# Shaping a minibinder against an aspartate/glutamate leucyltransferase

The target is the aspartate/glutamate leucyltransferase of *Xylella fastidiosa*: MAIDSKPHDDLQLFKTNLHPCGYWPDRWASDLVMDPNDPRLGAIYPQTLAWGFRRSGNLLYRPHCEHCNACVPVRVNVNAFVPNRSQRRCLARNATLVTRIVPAERNAEQLSLYRRYLHQRHPDGGMDGHGAIEFDQFLIGPWGYGRFMEIREPATNGTPGQLLAVAVTDLTHQALSAVYTFYEPNAAARGLGTLAILHQIHWAQREQRPYLYLGYWIKDHFKMDYKRRFQKLEIYDGYRWRPFSTTYPTTHTL

The starting design is a 65-residue minibinder: MLKIKVKDGDELEVFSMHKGDLTEYIVVYKGKYIGNFVAFRGDITEEELEEIAKEKFEEYIEKNK

Backbone model:
């Protein structure tokens, strides 16, 4: 019996037109985007992480800039990870906080935290309704991999503790992916972003997944360079995963 | 994802992704990428998004006559 391959079984990749870069002023960017209507995306998504793709909602993309390779896919090899002194201090500072893994389902407390976080990080942007629909579309995603890791102050006398952070995490058969983390701006001194990643690494270890994907590292970018601080970081050079080196060359030409 | 009605019962689909301080919008028509645009995150209204997406559609149709 011949396999009846439908004419549309090939996965389509779109290369977007040039647009301003979202990370560097005066640079131009383009992306490779998988056809968002292909019904196979949910099945292939876990493997696409190893090819340097990320999700934004149901959209699978990777940077594909003609004259710039600054966005470097990175992951942590969690089996060999041991926290350094600074990371151990971060864990100790936050030892009373409670971490819970819950279904990726929106509630009002999470949405309110999300809105406070975005307001602080993008003060020049309009404050539209980053409403429930946007939250669900971007953070939860359509394929059932999503989990929320909540980080809270401990409960006091039956009163639930304050929600301090949500780490949106995809749990796949092969890895965890840190999709997006948002946290209480007034608690920034706790190092909640770092704490979330440390807890995600421990979570991957408990689930016997060898990797935590951290999206893209951008050398010397004030929001994106911090990822280089995690031990056992690996980078994707377009062909294979390699141990991270602070001397890894990135280039940009006009 | 936003669905936008155009002529003859066809629809545009607009997808978005956050890229640093910007949101990139991807316009798809009948399974084809036909254009993109960016705005500051949270800055664009649904009406503005529809207007820009329809401009991309009209450009696409004109080029493919």
């Amino acid at each position: 019996m011949a396999i009846d391959s439908k004419p549309h079984d090939d996965l389509q990749l779109f290369k977007t037109n040039l647009h301003p870069c979202g990370y560097w002023p005066d640079r131009w960017a383009s992306d490779l985007v998988m056809d968002p209507n292909d019904p196979r995306l949910g099945a292939i998504y876990p493997q696409t992480l190893a090819w340097g793709f990320r999700r934004s909602g149901n959209l699978l993309y990777r940077p594909h800039c003609e004259h710039c390779n600054a966005c470097v896919p990175v992951r942590v090899n969690v089996n060999a990870f041991v926290p350094n002194r600074s990371q151990r201090r971060c864990l100790a500072r936050n030892a009373t906080l409670v971490t819970r893994i819950v279904p990726a389902e929106r509630n009002a407390e999470q949405l309110s935290l999300y809105r406070r976080y975005l307001h602080q990080r993008h003060p020049d942007g309009g404050m539209d309704g980053h409403g429930a629909i946007e939250f669900d579309q971007f953070l939860i995603g359509p394929w059932g991999y999503g989990r929320f890791m909540e980080i809270r102050e401990p409960a006091t006398n039956g009163t639930p503790g304050q929600l301090l952070a949500v780490a949106v995490t995809d749990l796949t058969h092969q890895a965890l992916s840190a999709v997006y983390t948002f946290y209480e701006p007034n608690a920034a001194a706790r190092g909640l972003g770092t704490l979330a990643i440390l807890h995600q690494i421990h979570w991957a270890q408990r689930e016997q997944r060898p990797y935590l994907y951290l999206g893209y590292w951008i050398k010397d970018h004030f929001k994106m360079d911090y990822k280089r601080r995690f031990q056992k970081l690996e980078i994707y050079d377009g062909y294979r995963w390699r141990p991270f080196s602070t001397t890894y060359p990135t280039t940009h030409t006009l | 994802m936003l669905k936008i009605k155009v002529k003859d019962g066809d629809e545009l689909e607009v997808f978005s992704m956050h890229k640093g301080d910007l949101t990139e919008y991807i316009v798809v028509y009948k399974g084809k990428y036909i254009g993109n645009f960016v705005a500051f995150r949270g800055d664009i209204t649904e009406e503005e998004l529809e207007e820009i997406a329809k401009e991309k559609f009209e450009e696409y149709i004109e080029k493919n006559k």

The site includes a target loop running from T16 to Y23, strands bearing F14, D31, L59 and Y61, another loop around H122 and G126, and a helix presenting E134, Q137 and F138. The binder meets it mainly with its second, third and fourth strands and the adjoining loops. All structures and binding effects here are computed predictions, and none has been measured.

## N36Y+G42H

Binder N36, on strand 4, hydrogen-bonds to target H19 and the backbone of N17, while loop residue G42 grazes the target around G126. What happens when both become rings, tyrosine and histidine respectively?

Result: The candidate ranks lower, so the starting design remains the current lead. The model finds no reliable bound arrangement, leaving no contacts from which to apportion the loss.

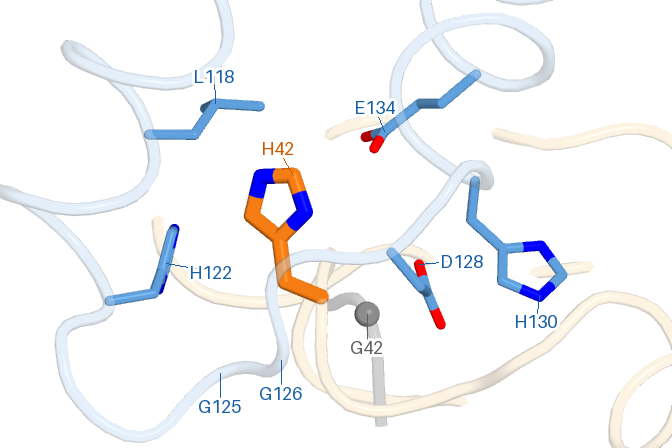
Binder swap G42H near target H122, G126 and H130, with the old side chain gray, the new one orange and target residues blue. In every panel, a dashed line is a polar contact in that particular model; the text goes by what most predictions agree on, which may be fewer bonds.

## G42F+K56L

Suppose binder G42, with its faint hold on the target loop, becomes phenylalanine, and helix residue K56, which has no lasting target contact, becomes leucine. Does the added hydrophobic surface matter?

Result: Predicted binding is about the same, and neither swap is kept. F42 rests against target L118, H122 and H130, while L56 stays off the interface. New contacts alone do not guarantee a gain.

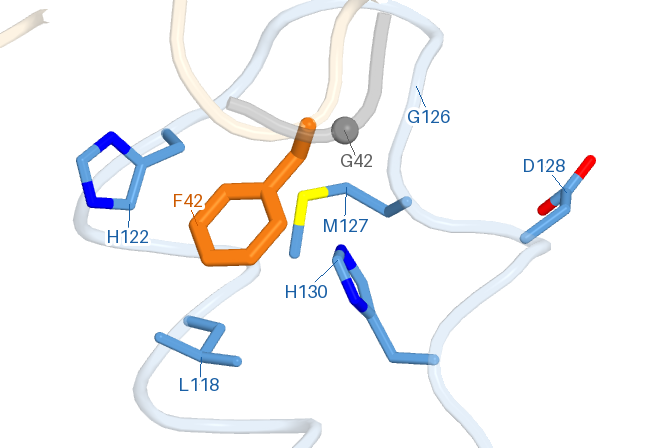
Binder swap G42F beside target L118, H122 and H130.

## E13Q

On strand 2, binder E13 hydrogen-bonds to target N37. Glutamine has nearly the same shape without the charge. How much difference can that make?

Result: A large predicted gain makes this the current lead. Q13 keeps the bond to N37, and elsewhere binder R41 and G42 form backbone hydrogen bonds with the backbones of target G126 and D128. Those bonds may contribute, but the local contact does not explain the size of the effect.

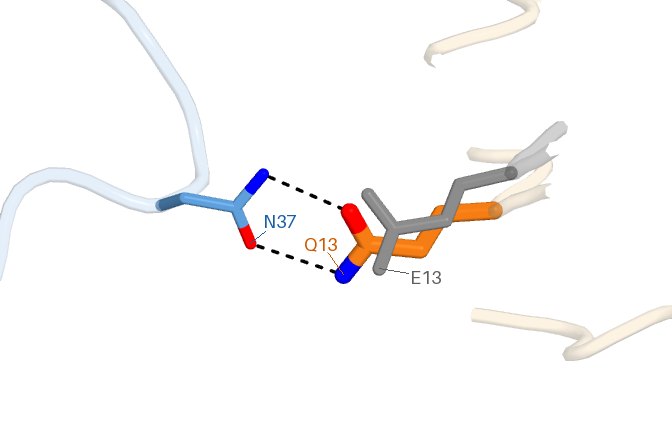
Binder swap E13Q with target N37.

## Y33L+F40V

Binder Y33 lies against target F14 and T16 and hydrogen-bonds to the N17 backbone. Binder F40 leans on target D124. How does strand 4 fare with leucine and valine in place of these aromatics?

Result: The pair is predicted to boost binding and is carried forward. L33 still meets F14, while V40 only skims D124 and G125. Binder M17 shifts from target D31 toward V33 and S56, binder I26 reaches target L59, and R41 loses its bond to target G126. Smaller side chains may let the sheet settle differently, though neither swap can be credited alone.

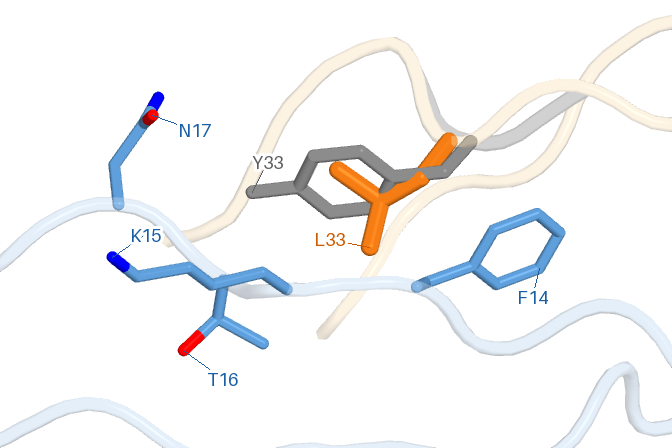
Binder swap Y33L near target F14, T16 and N17.

## E24L

Binder E24, on strand 3, touches and hydrogen-bonds to target T16 and H19, close to the negatively charged target D31. What follows when leucine removes both the bonds and the charge?

Result: This candidate is more likely to bind, by the model, and becomes the current lead. L24 sits against H19, and binder N36 picks up contact with T16. Relief of the repulsion between neighboring carboxylates probably outweighs the lost hydrogen bonds.

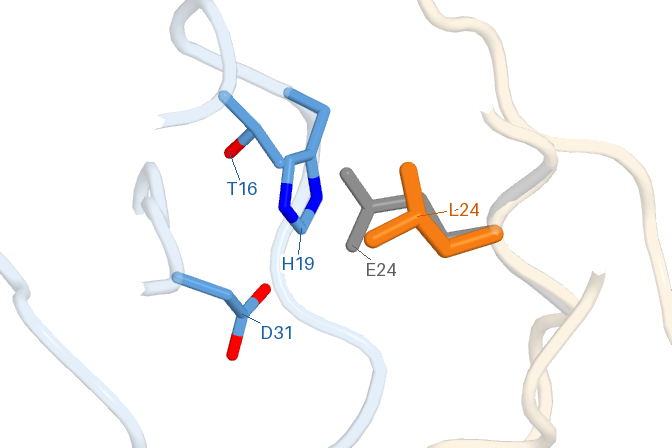
Binder swap E24L among target T16, H19 and D31.

## G20S+L24M+V38M

The backbone of binder loop residue G20 hydrogen-bonds to target Y23. Binder L24 touches target H19, and binder V38 covers H19 and P20. What do a serine and two longer methionines do here?

Result: The candidate ranks far lower and is dropped. S20 touches Y23 and bonds to the target G22 backbone, M24 extends to T16 and D31, and M38 keeps the same partners. However, binder D21 loses its backbone pairing with G22, and binder K19 loses its packing against target D31 and Y61. The turn may need glycine's flexibility, or the methionines may crowd it out of position.

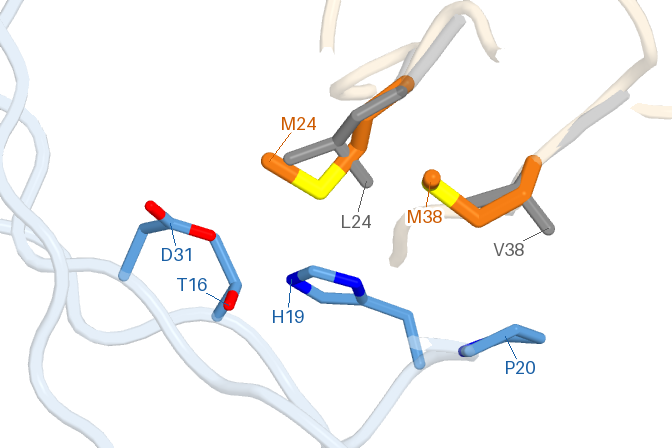
Binder swaps L24M+V38M with target T16, H19, P20 and D31.

## L33H

In the current lead, binder L33 contacts target F14 and T16. Does this patch distinguish leucine from a polar histidine ring?

Result: The ranking hardly moves, and leucine stays. H33 meets the same residues, suggesting that this position tolerates either chemistry.

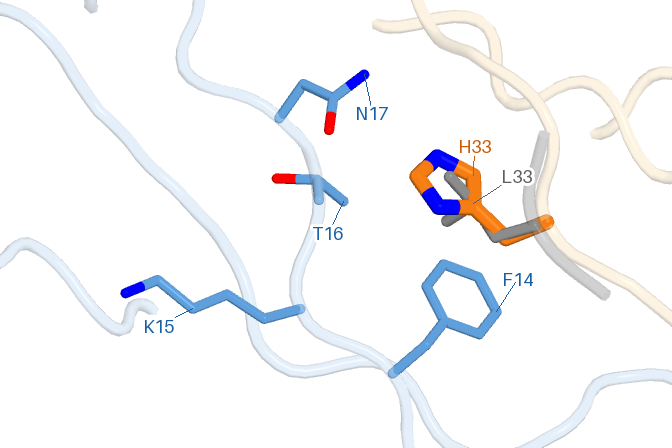
Binder swap L33H beside target F14 and T16.

## Q13E

Binder Q13 still hydrogen-bonds to target N37. What should restoring the original glutamate do now?

Result: There is essentially no predicted change, and Q13 is retained. E13 makes the same bond. The earlier large gain therefore cannot be read as a general preference for a neutral residue here. It may depend on the surrounding sequence, which has since changed.

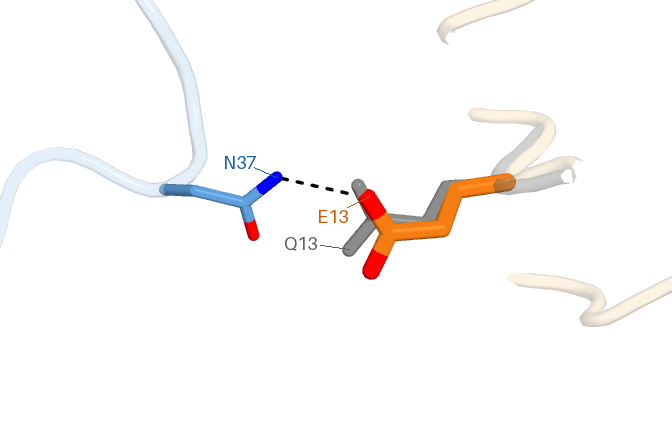
Binder swap Q13E with target N37.

## F15K

Binder F15, on strand 2, nestles against target P36, N58 and L59. Lysine offers a long carbon chain with a charged tip. How does it compare?

Result: The swap is predicted to diminish binding sharply, so F15 stays. No dependable bound structure emerges. Proline and leucine present a nonpolar surface that likely suits a broad ring and offers little compensation for burying a charge.

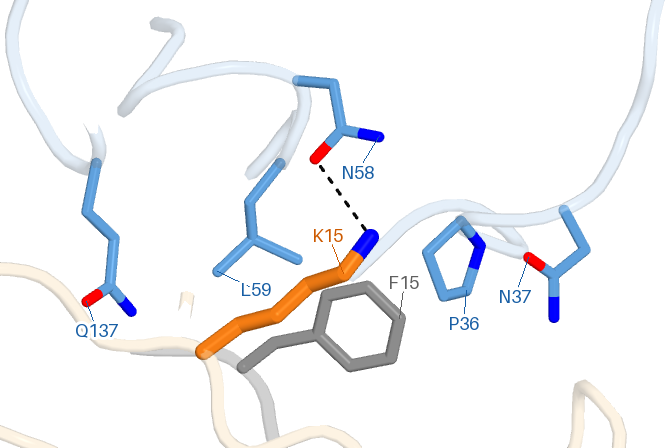
Binder swap F15K near target P36, N58 and L59.

## I44V

Binder loop residue I44 makes no consistent contact with the target. Does trimming it by one carbon register?

Result: The candidate ranks level with the current lead and is set aside. V44 merely brushes target G129, consistent with a peripheral position.

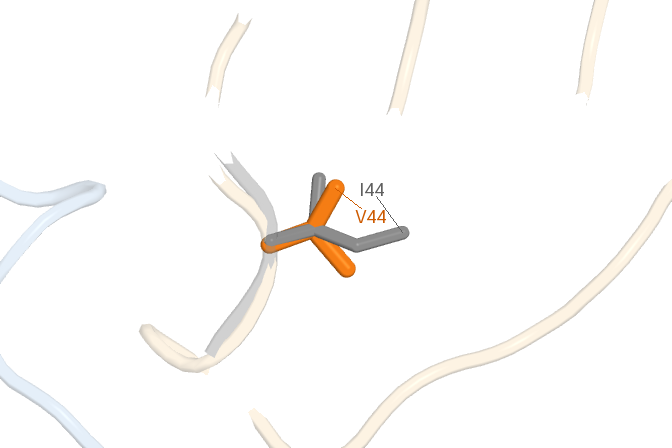
Binder swap I44V, with no target residue close enough to be drawn.

## H18F

Binder H18, on strand 2, hydrogen-bonds to target E134 and lies against F138. What comes of making its ring nonpolar?

Result: Predicted binding holds steady, and the swap is not adopted. F18 touches both E134 and F138 without the hydrogen bond. Either that bond contributes little or the new packing makes up for it.

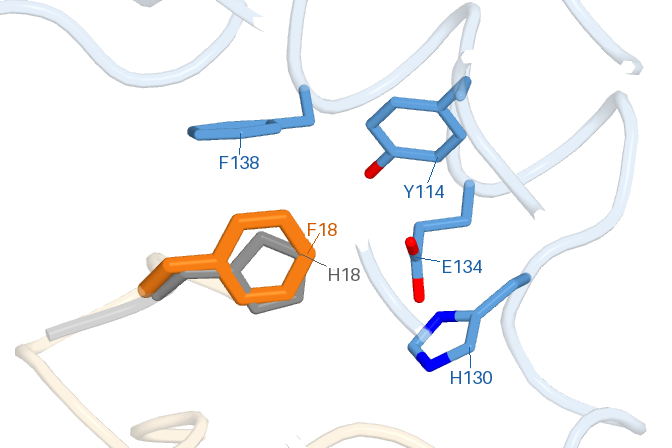
Binder swap H18F beside target E134 and F138.

## K19R+L22I+I26L

Binder K19 forms a salt bridge with target D31 and touches Y61. On strand 3, binder L22 rests on target P20 and G22, while binder I26 skims target T16, V33 and L59. What do three conservative swaps add up to?

Result: Together they are about neutral in the model, and the current lead stands. R19 preserves the salt bridge and the Y61 contact, I22 keeps only G22, and L26 settles against V33. Preserving charge and hydrophobic character may be enough, although opposing effects could also cancel.

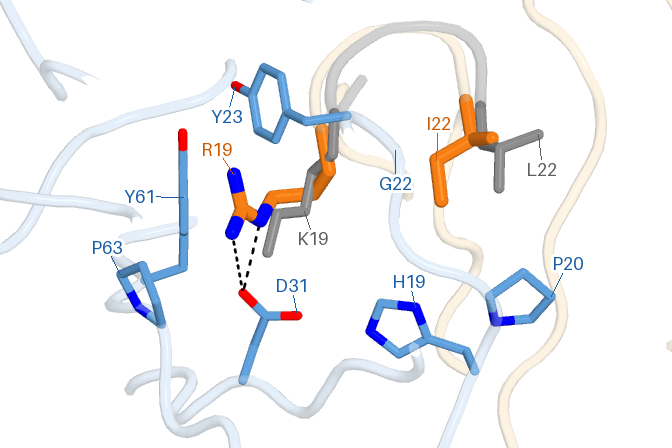
Binder swaps K19R+L22I with target P20, G22, D31 and Y61.

## N36Y

Binder N36 now fits against target T16 and N17 and hydrogen-bonds to the N17 backbone. What does tyrosine do here without an accompanying swap?

Result: It brings a large predicted loss, and N36 is kept. Y36 touches N17 but loses the bond, and binder V38 slips off target P20. A compact amide probably suits this close approach to the target backbone better than a bulky ring. The same problem may have affected N36Y+G42H.

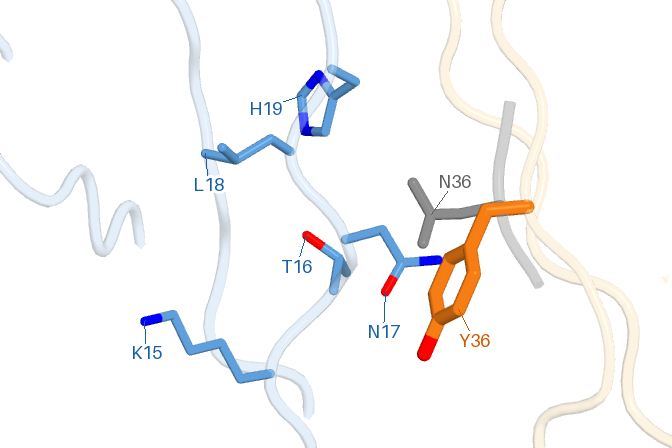
Binder swap N36Y along target T16, N17 and H19.

## H18P+V28L+G35I

Binder H18 bonds to target E134 and touches F138. Binder V28, on strand 3, grazes target F14 and N37, and binder G35, on strand 4, has no stable target contact. How does the sheet respond to proline, leucine and isoleucine at these positions?

Result: The candidate ranks higher and becomes the current lead. P18 keeps the F138 contact, L28 reaches target P36, and I35 remains off the interface. Binder S16 gains hydrogen bonds to target S56 and Q137. Proline often disrupts strands, but here it may fix a useful backbone shape, while isoleucine may steady strand 4. The individual contributions cannot be separated.

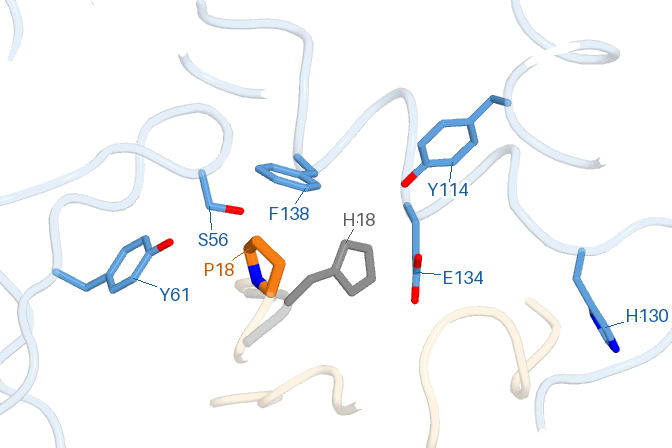
Binder swap H18P near target S56, E134 and F138.

## F15Y+M17L+I44M

Binder F15 lies on target P36 and L59, binder M17 on target L59 and Y61, and binder I44 lightly touches target H130 and I133. What changes with tyrosine, leucine and methionine in their places?

Result: The model sees little difference, so none is carried forward. Y15 and L17 keep the same partners, and M44 just reaches target G129. Set beside F15K, this suggests that position 15 can accept a polar group if the aromatic ring remains.

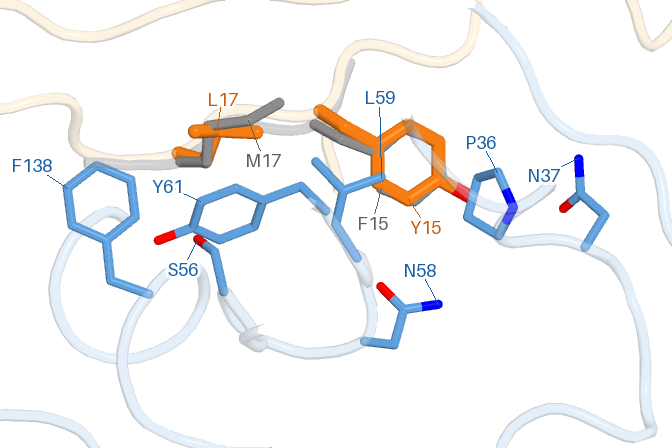
Binder swaps F15Y+M17L with target P36, L59 and Y61.

## The final design and what the target wants

The best design overall carries E13Q+H18P+E24L+V28L+Y33L+G35I+F40V. It ranks far higher than the start, and its interface is predicted with confidence.

Its sequence is: MLKIKVKDGDELQVFSMPKGDLTLYIVLYKGKLIINFVAVRGDITEEELEEIAKEKFEEYIEKNK

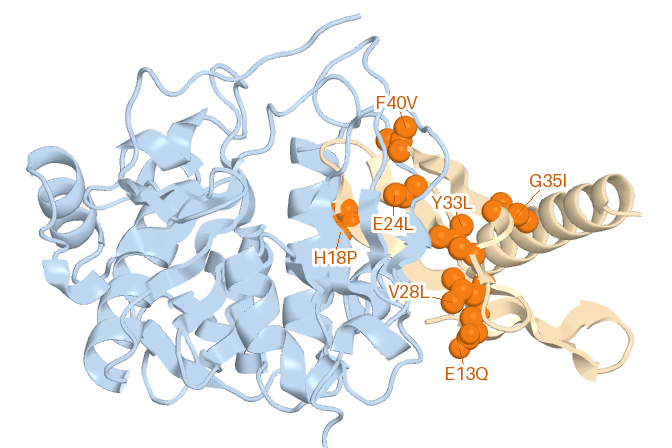
The whole final complex, with the target pale blue, the binder pale orange and side chains that differ from the start shown as orange spheres.

The predictions favor a binder sheet with a largely nonpolar face. That means an aromatic ring at position 15 against target P36 and L59, methionine or leucine at 17 against target L59 and Y61, and aliphatic side chains at 22, 24 and 38 over the target loop around H19 and P20. Of those last three, only leucine at 24 is supported by a single swap.

Among polar contacts, the predictions favor a compact asparagine at binder position 36, bonded to the target N17 backbone. The best design also retains a positive charge at 19 for target D31, glycine at 20, aspartate at 21 for target G22, H122 and K223, and arginine at 41 for target Y114, E134 and Y180, although 21 and 41 are never varied. Binder positions 18, 33 and 44 appear more permissive, and the benefit of Q13 seems to depend on context.

By the model, the things to avoid are an acid at binder position 24 beside target D31, lysine at 15, a bulky ring at 36, and the combined enlargement of 20, 24 and 38.